The target is a Rid family hydrolase from Gammaproteobacteria.

Target sequence: GQMPTVPETNEMLLGTFSEQTHRVMQNLAIVLEAVGSGFEHVVQSRVFITNMGHFEEVNGVYASYFEDPLPTRTCIGVTGLAGGADVEVDMIAWIPPAK

Starting minibinder: SREILREVLETGEDREFELSDNLRLLFRRRDDDPFVEVVLFTRDDNGRTHPLAVVEVELPDEEEEQ

Modelled complex:
């Protein structure tokens, strides 16, 4: 396979919080593109972080993928995420009309 | 893509597509939500799935052009 295998440690297997955030946002971009949407059509997002001490790092990366105006965002500290991830983002987007 | 989204909403049946080696998309409708959930995931050598990203999408109203 072309994707990274199962992570070995949180930081080393998934990378730093910044690296994990980039990976998540890039994966979201793949989904958005596949459905004919884009970050400019995202209306809401939720950001989940296992350690809020890394909030500024995560937020900086997250925001870099959007142009103004930014979507409504909720950022939540959690005790853990699936697969040992430290960052997870989900989104609600609409699909622009075909033209 | 729009046709896939419309089909999932109308039938309620999941659709899964391969994007590349090990990288896949799942389109599904939840019973209590009229939106389509689109999940990007990988499948490892043991057959386990690993979700990478989730987006909920709304289709525009068909009447938008009228």
């Amino acid at each position: 396979g072309q994707m990274p295998t199962v992570p070995e440690t949180n930081e080393m297997l998934l990378g730093t919080f910044s690296e994990q955030t980039h990976r998540v946002m890039q994966n979201l971009a793949i989904v958005l593109e596949a459905v004919g949407s884009g970050f400019e059509h995202v209306v809401q997002s939720r950001v989940f972080i296992t350690n809020m001490g890394h909030f500024e790092e995560v937020n900086g990366v997250y925001a870099s993928y959007f142009e103004d105006p930014l979507p409504t965002r909720t950022c939540i500290g959690v005790t853990g995420l699936a697969g040992g991830a430290d960052v997870e983002v989900d989104m609600i987007a609409w699909i622009p009309p075909a033209k | 893509s729009r046709e896939i989204l419309r089909e999932v909403l109308e039938t309620g049946e999941d659709r899964e597509f391969e994007l590349s080696d090990n990288l896949r998309l799942l389109f599904r409708r939840r019973d209590d939500d009229p939106f389509v959930e689109v999940v990007l995931f990988t499948r490892d050598d043991n057959g386990r799935t690993h979700p990478l990203a989730v987006v909920e999408v709304e289709l525009p109203d068909e009447e938008e052009e009228q």

Every structure and every change in binding described here was predicted by computation, not measured.

Trial 1 changed the binder's Glu58 to Asp, Leu59 to Ala and Pro60 to Ala. Glu58 had backbone hydrogen bonds with the target's Ala93 and Ile95, Leu59 lay against Ile95, and Pro60 grazed Ile95 and Pro97. Against the running best, still the starting design, this was a predicted tie, and nothing was kept. Asp58 preserved the bonds and reached target Trp94, while both alanines made little or no contact. Backbone pairing needs no particular side chain, which may explain the tolerance.

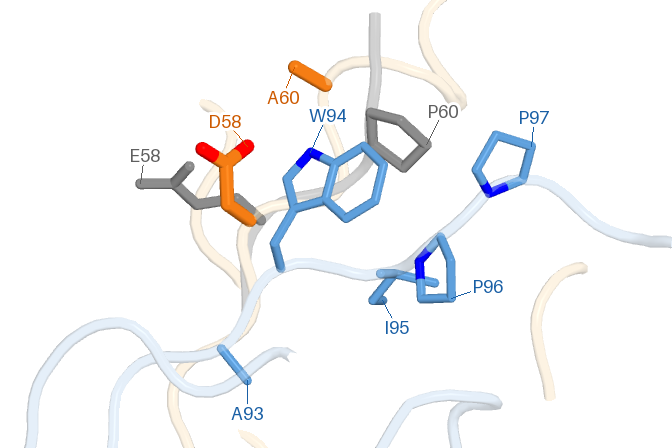
Glu58 to Asp and Pro60 to Ala beside target Ala93 through Pro97, with old side chains gray, new ones orange and target residues blue. The close-ups each come from a single predicted structure, whose polar contacts are dashed; the description keeps to bonds found in a majority of the models.

Trial 2 changed Asn22, a loop residue with no stable target contact, to Asp, and Glu58, paired with the target's backbone, to Arg. Predicted binding came out equivalent, so the starting design stayed. Asp22 remained unengaged. Arg58 kept the pairing and leaned on target Trp94, apparently too small a gain to register here.

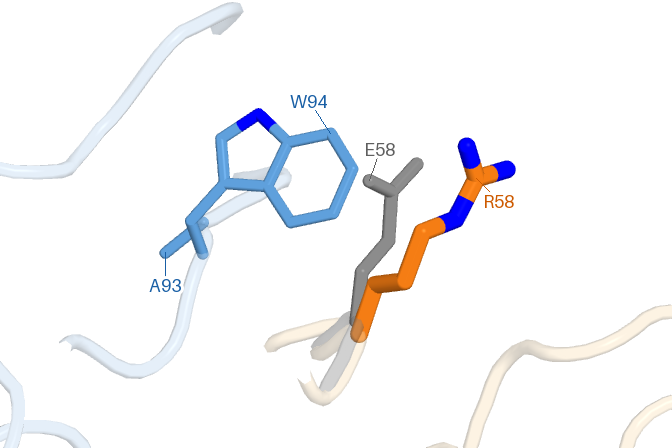
Glu58 to Arg with target Ala93 and Trp94.

Trial 3 changed Leu5 to Tyr, Leu52 to Glu and Leu59 to Phe. Leu5, in the binder's helix, and Leu59, on its fourth strand, both touched target Ile95, while Leu52 met Asn27. The variant's predicted affinity sank far below the running best. No reliable bound arrangement emerged, so contacts cannot explain the loss. Crowding around target Ile95 and a charge replacing a nonpolar contact are both plausible causes.

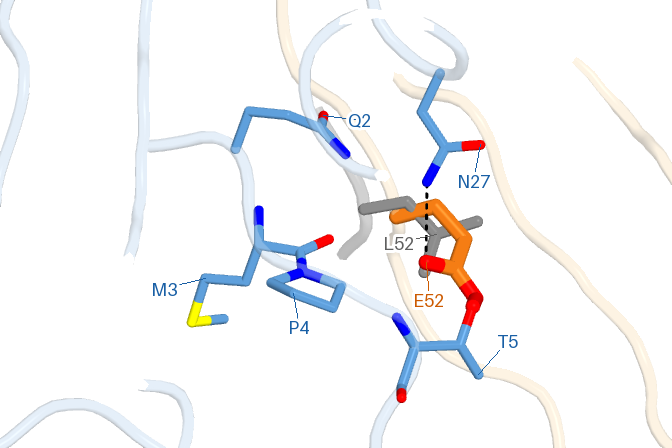
Leu52 to Glu with target Gln2 through Thr5 and Asn27.

Trial 4 changed Leu25 to Phe and Leu40 to Ala. Leu25 brushed target Val31 and Ala34, while Leu40, on the third strand, covered Asn27, Ile30 and Val31 of the same target helix. Following these changes, modelled binding was greatly reduced. Phe25 sat more firmly on Val31 and Ala34, but Ala40 only grazed Val31, and the binder's Val55 lost target Leu32 and Met91. Shrinking position 40 probably left a hollow that the new ring could not make up for.

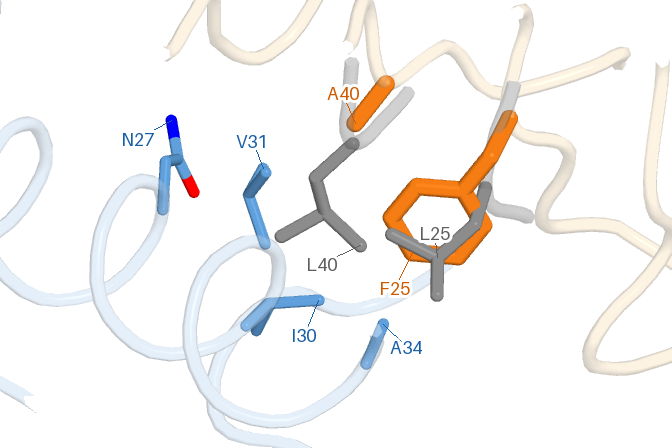
Leu25 to Phe and Leu40 to Ala with target Asn27, Ile30, Val31 and Ala34.

Trial 5 changed Glu37 to Arg, Glu58 to Arg and Leu59 to Phe. Glu37 had no lasting target contact, Glu58 paired with target Ala93 and Ile95, and Leu59 touched Ile95. The bottom line was improved predicted binding, and all three changes entered the running best. Arg37 stayed clear of the target, Arg58 added Trp94, and Phe59 rested on Ile95. Arg58 had not been enough in trial 2, so the gain may reflect the larger ring, the shift toward positive charge, or the combination.

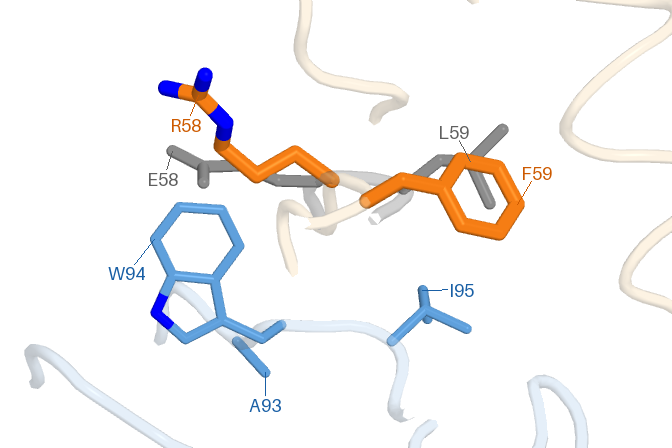
Glu58 to Arg and Leu59 to Phe with target Ala93, Trp94 and Ile95.

Trial 6 changed Leu19 to Phe and Val38 to Tyr. Leu19 skimmed target Ile30 and Ala34, and Val38 nestled against Val31 and Val35. Against the running best, the pair was predicted to lose heavily. The model found no convincing way to dock it. Tyrosine may be too large for the space between the binder's sheet and the target's helix, though Phe19 could share the blame.

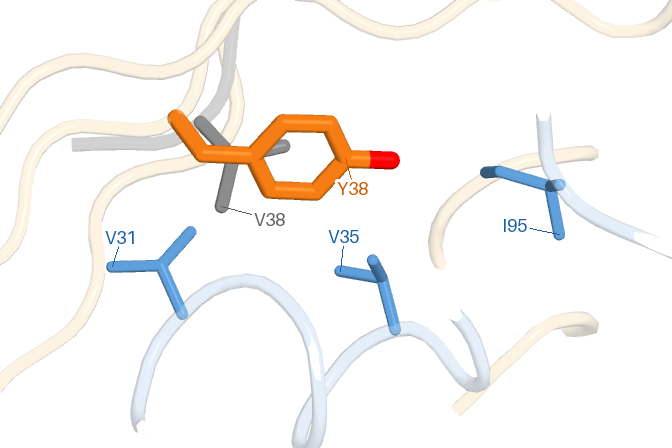
Val38 to Tyr with target Val31, Val35 and Ile95.

Trial 7 changed Leu5, which touched target Ile95, to Val, and Glu56, whose backbone bonded with target Met91 and Ala93, to Thr. The mutant was computed to bind better and became the running best. Val5 touched both Val35 and Ile95, Thr56 kept the backbone bonds, and the binder's Ser1 gained one with target Ala34. A smaller residue may have let the binder's helix settle closer, and threonine's branched side chain suits a strand, but the two effects were not separated.

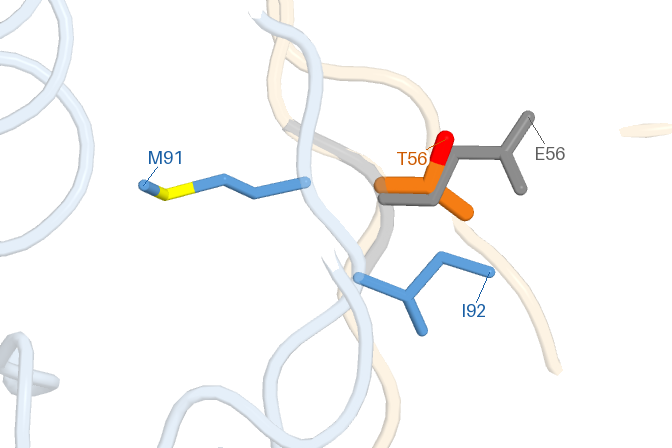
Glu56 to Thr with target Met91 and Ile92.

Trial 8 changed Asp21 to Arg and Asp61 to Gly, both loop residues without a persistent target contact. Predicted affinity stayed about level with the running best, and neither was adopted. The new residues did not engage the target either. The binder's Glu63 lost its contact with target Pro97, seemingly at little cost.

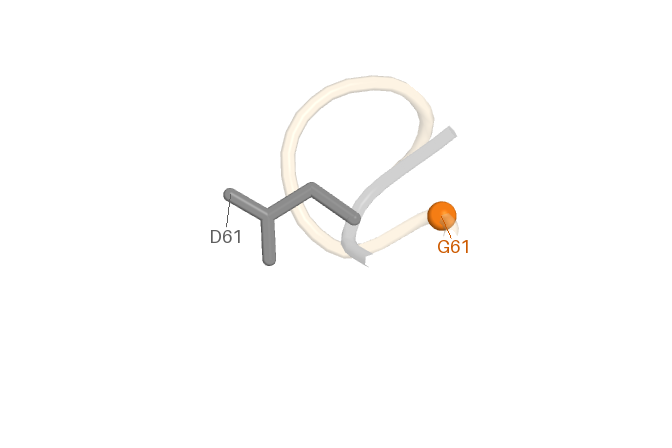
Asp61 to Gly, with no target residue near enough to draw.

Trial 9 changed Leu40 to Ser and Arg58 to Ile. Leu40 covered target Asn27, Ile30 and Val31, while Arg58 lay on Trp94 and paired with Ala93 and Ile95. Following the changes, predicted binding was reduced. Ile58 kept those contacts and added Ile92, but Ser40 only brushed Asn27 and Val31. As with alanine, a short side chain at 40 probably left the target's helix poorly covered, though losing the arginine may also have mattered.

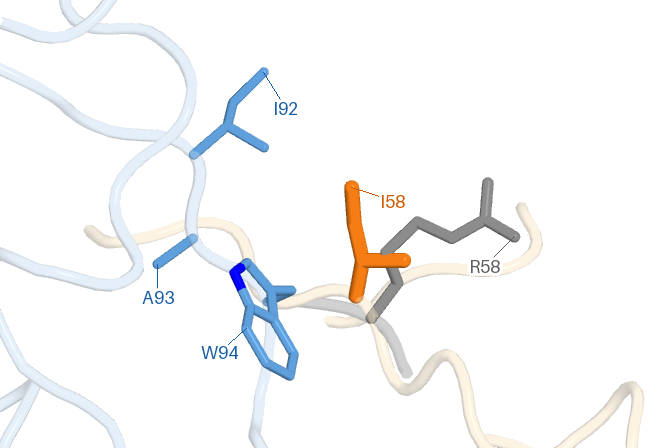
Arg58 to Ile with target Ile92, Ala93 and Trp94.

Trial 10 changed Val55 to Glu and Arg58 to Glu. Val55 sat among target Val31, Leu32 and Met91, and Arg58 rested on Trp94. The upshot was much poorer predicted binding. Glu55 kept those neighbours and added Leu28, and Glu58 still touched Trp94. Contact alone is not enough: a carboxylate among nonpolar side chains gives up water without finding a polar partner. That is the likelier cause of so large a drop, since the starting design had accommodated Glu58.

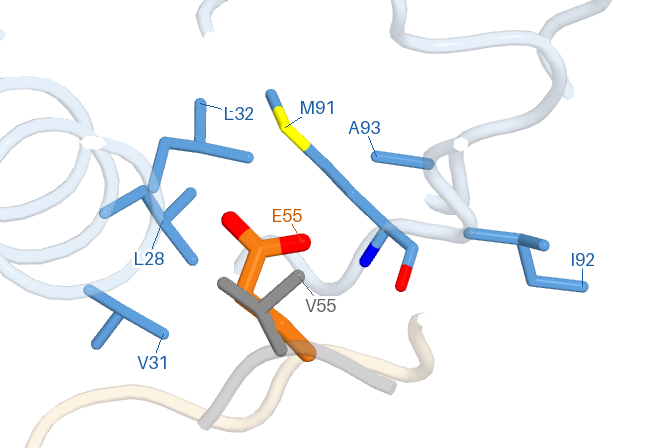
Val55 to Glu with target Leu28, Val31, Leu32 and Met91 through Ala93.

Trial 11 changed Arg2 to Phe, Val57 to Met and Phe59 to Tyr. Arg2 hydrogen-bonded to the backbone of target Pro96 and touched Ile95, Pro97 and Ala98, while Val57 and Phe59 both met Ile95. Against the running best, the variant lost on predicted binding. Met57 added Val35 and Ala93, and Tyr59 stayed on Ile95. Phe2 moved to Ala34 and Val35 without the Pro96 bond, and the binder's Ser1 lost its bond to Ala34. Those polar losses may have outweighed the added packing.

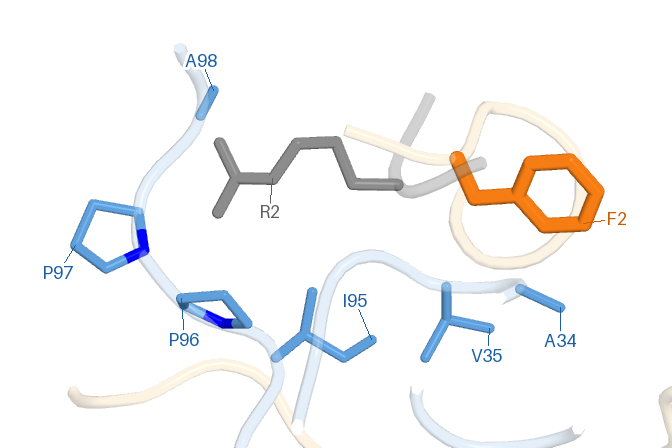
Arg2 to Phe with target Ala34, Val35 and Ile95 through Ala98.

Trial 12 changed Val38 to Ala, Leu40 to Phe and Phe59 to Leu. Val38 touched target Val31 and Val35, Leu40 spanned Asn27, Ile30 and Val31, and Phe59 touched Ile95. In the prediction, the mutant came out far worse. Ala38 hardly reached either valine, Phe40 gave up Asn27, Leu59 kept Ile95, and the binder's Val5 lost target Val35. Moving bulk from position 38 to 40 seems to have spoiled the fit against the target's helix.

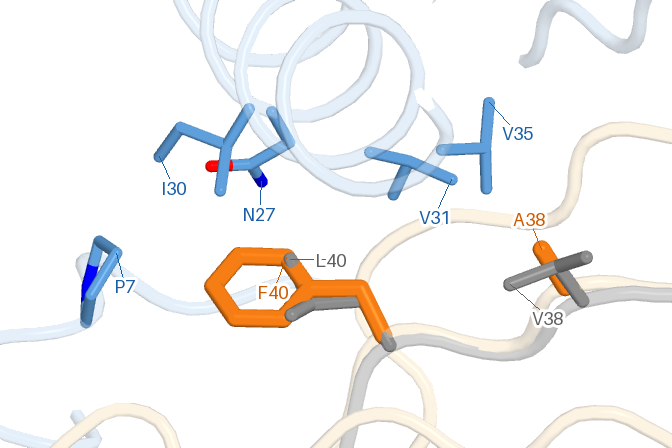
Leu40 to Phe and Val38 to Ala with target Pro7, Asn27, Ile30, Val31 and Val35.

Trial 13 changed two loop residues, Phe35 to Trp and Pro60 to Met. Phe35 grazed target Ile92, and Pro60 by now lay against Trp94. Predicted affinity rose above the running best, and both changes were carried forward. Trp35 lay across Ile92 and Trp94, while Met60 touched Trp94 and Pro97 and formed a backbone hydrogen bond with Ile95. Unlike proline, methionine has a backbone NH to donate. Alanine had shown no such bond in trial 1, so methionine's longer side chain or the accompanying tryptophan may also have helped.

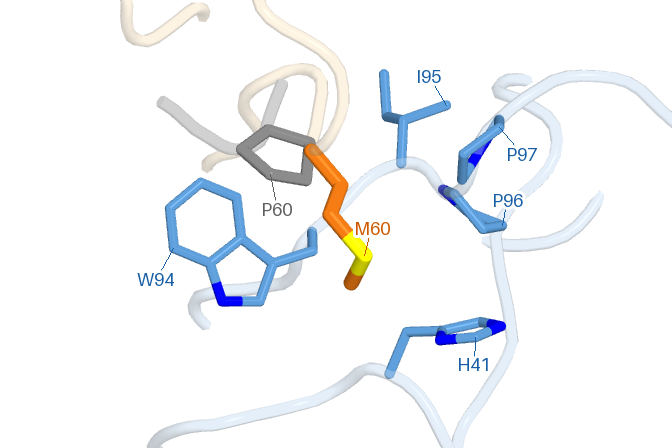
Pro60 to Met with target His41 and Trp94 through Pro97.

Trial 14 changed Arg2 to Ile and Arg58 to Glu. Arg2 bonded to target Pro96 and touched Ala98, and Arg58 lay on Trp94. Following these changes, computed binding was reduced. Ile2 touched only Ile95, while Glu58 kept the same contacts as the arginine. The missing Pro96 bond was again a plausible cause, though the added negative charge could have contributed.

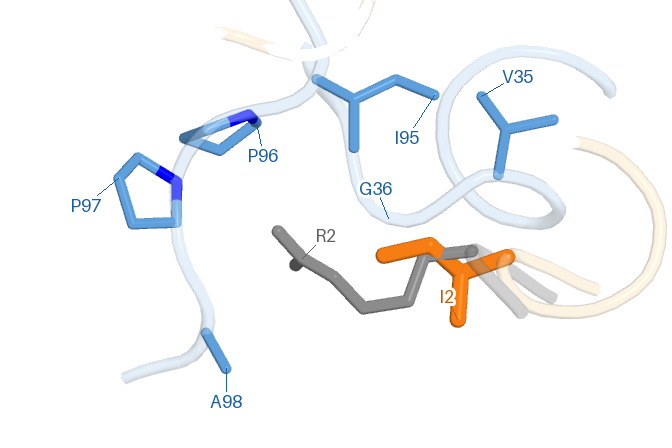
Arg2 to Ile with target Val35, Gly36 and Ile95 through Ala98.

Trial 15 changed Asp14 to Pro, Arg58 to Ile and Glu64 to Asp. Asp14 had no regular target contact, Arg58 lay on target Trp94, and Glu64 brushed Pro97 and Ala98. The net result was poorer predicted binding. Pro14 stayed unengaged, Ile58 kept Trp94 and the backbone pairing, and Asp64 grazed only Pro97. The binder's Trp35, however, lost target Ile92 and Trp94. Isoleucine may have disturbed that neighbouring ring, or proline may have strained its own loop.

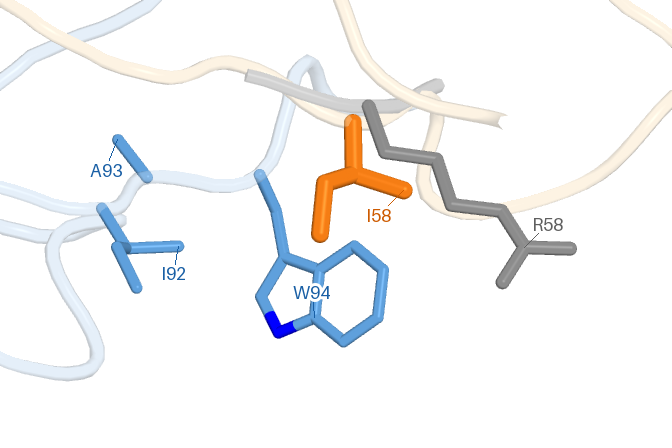
Arg58 to Ile next to target Ile92, Ala93 and Trp94.

Trial 16 changed Leu25 to Glu, Val54 to Leu and Asp61 to Asn. Leu25 skimmed target Val31 and Ala34, Val54 had a backbone bond with Met91, and Asp61 grazed Pro97. Against the running best, this was a heavy predicted loss. The binder shifted position, and its Val38 lost target Val35. Leu54 kept its bond and added Asp90, Asn61 made no lasting contact, and Glu25 hovered by Ile30, Val31 and Ala34. A charge beside that nonpolar surface seems the likeliest problem.

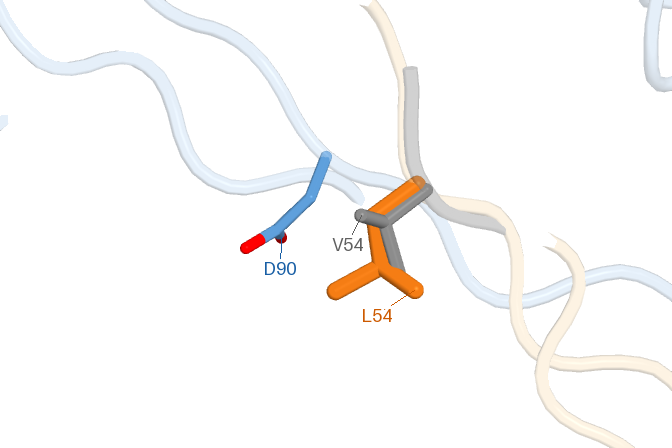
Val54 to Leu with target Asp90.

Trial 17 changed Arg2 to Trp, Trp35 to Ile and Leu52 to Asn. Arg2 engaged target Pro96 and Ala98, Trp35 covered Ile92 and Trp94, and Leu52 met Asn27. The mutant was predicted to bind far worse. The binder sat differently, with Trp2 and Asn52 making only glancing contacts and Ile35 none that held. Support was removed at three separate places, so no single change can be blamed.

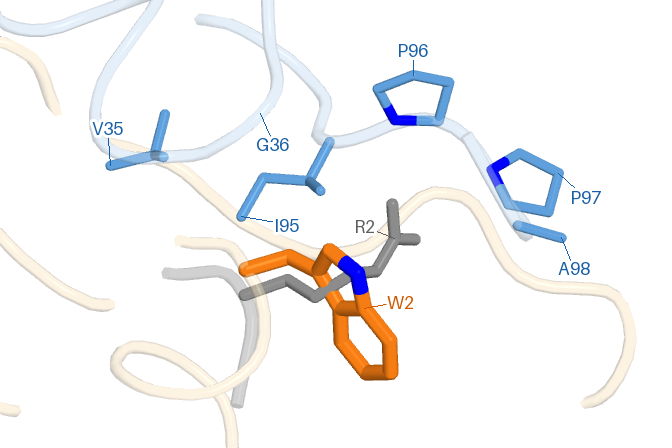
Arg2 to Trp with target Val35, Gly36 and Ile95 through Ala98.

Trial 18 changed Asn22, which had no stable target contact, to His, and Glu64, which brushed target Pro97 and Ala98, to Asp. Expected affinity stayed about level, and the running best stood. His22 remained unengaged and Asp64 grazed Pro97. The binder's Val38 lost target Val35 without evident cost. The tie suggests that Asp64 was not the main trouble in trial 15.

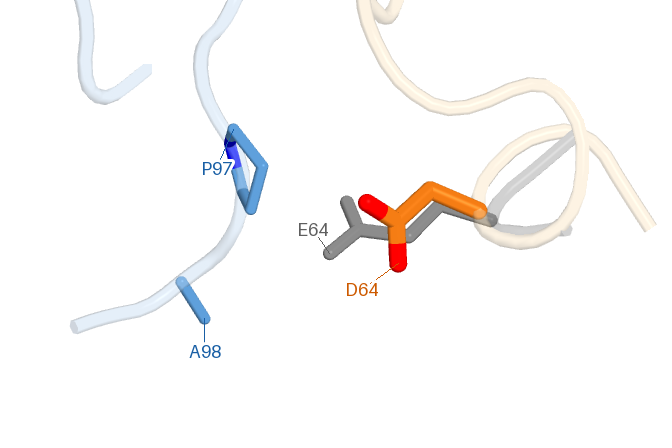
Glu64 to Asp with target Pro97 and Ala98.

Trial 19 changed Leu40, lying over target Asn27, Ile30 and Val31, to Arg, and Arg58, lying on Trp94, to Gln. Following the changes, predicted binding was sharply reduced. Gln58 kept the arginine's contacts. Arg40 hydrogen-bonded to Asn27 but abandoned Ile30 and Val31, and that bond probably could not repay the lost nonpolar cover.

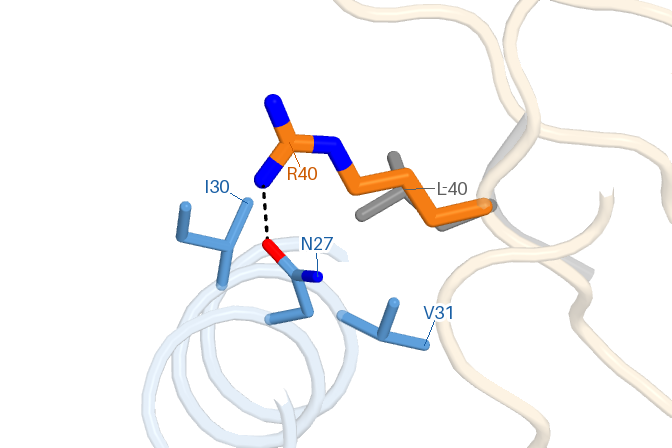
Leu40 to Arg with target Asn27, Ile30 and Val31.

The best design overall was the one from trial 13, predicted to bind far better than the start and with a confidently modelled interface. It carried Leu5 to Val, Phe35 to Trp, Glu37 to Arg, Glu56 to Thr, Glu58 to Arg, Leu59 to Phe and Pro60 to Met.

Final sequence: SREIVREVLETGEDREFELSDNLRLLFRRRDDDPWVRVVLFTRDDNGRTHPLAVVTVRFMDEEEEQ

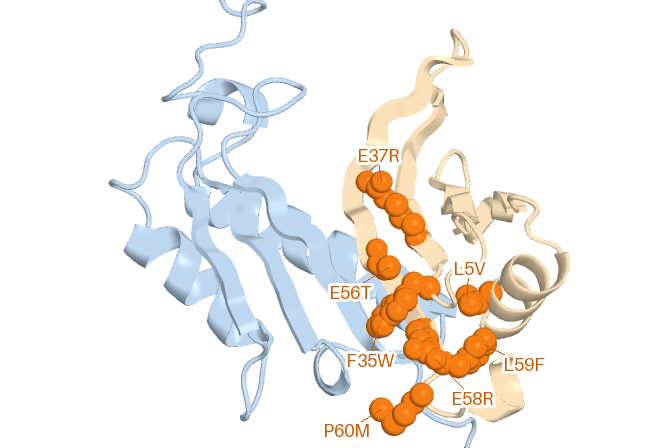
The final complex, with the target pale blue, the binder pale orange and side chains that differ from the start as orange spheres.

For this target, the predictions favored a binder strand that paired with the backbone of target Met91, Ala93 and Ile95, through binder positions 54, 56, 58 and 60. Beside it, they favored closely fitted nonpolar side chains against the target's helix, from Asn27 to Val35: Val at 38 and 55 and Leu at 40 and 52, supported by Phe27 and Ala53. Every variant that replaced Leu40 lost, whether the new residue was smaller, aromatic or charged.

Around target Ile92 to Ala98, the preferred set was Val at binder positions 5 and 57, Phe at 59, Trp at 35, Arg at 58 and Met at 60, with Arg2 bonding to the backbone of target Pro96. The predictions argued against charges at binder positions 25, 40, 52 and 55, tyrosine at 5 or 38, alanine at 38, and nonpolar replacements for Arg2, while the loop changes tried at 21 and 22 made little difference. Since changes always came in groups, these preferences are inferences, firmest where several variants agreed.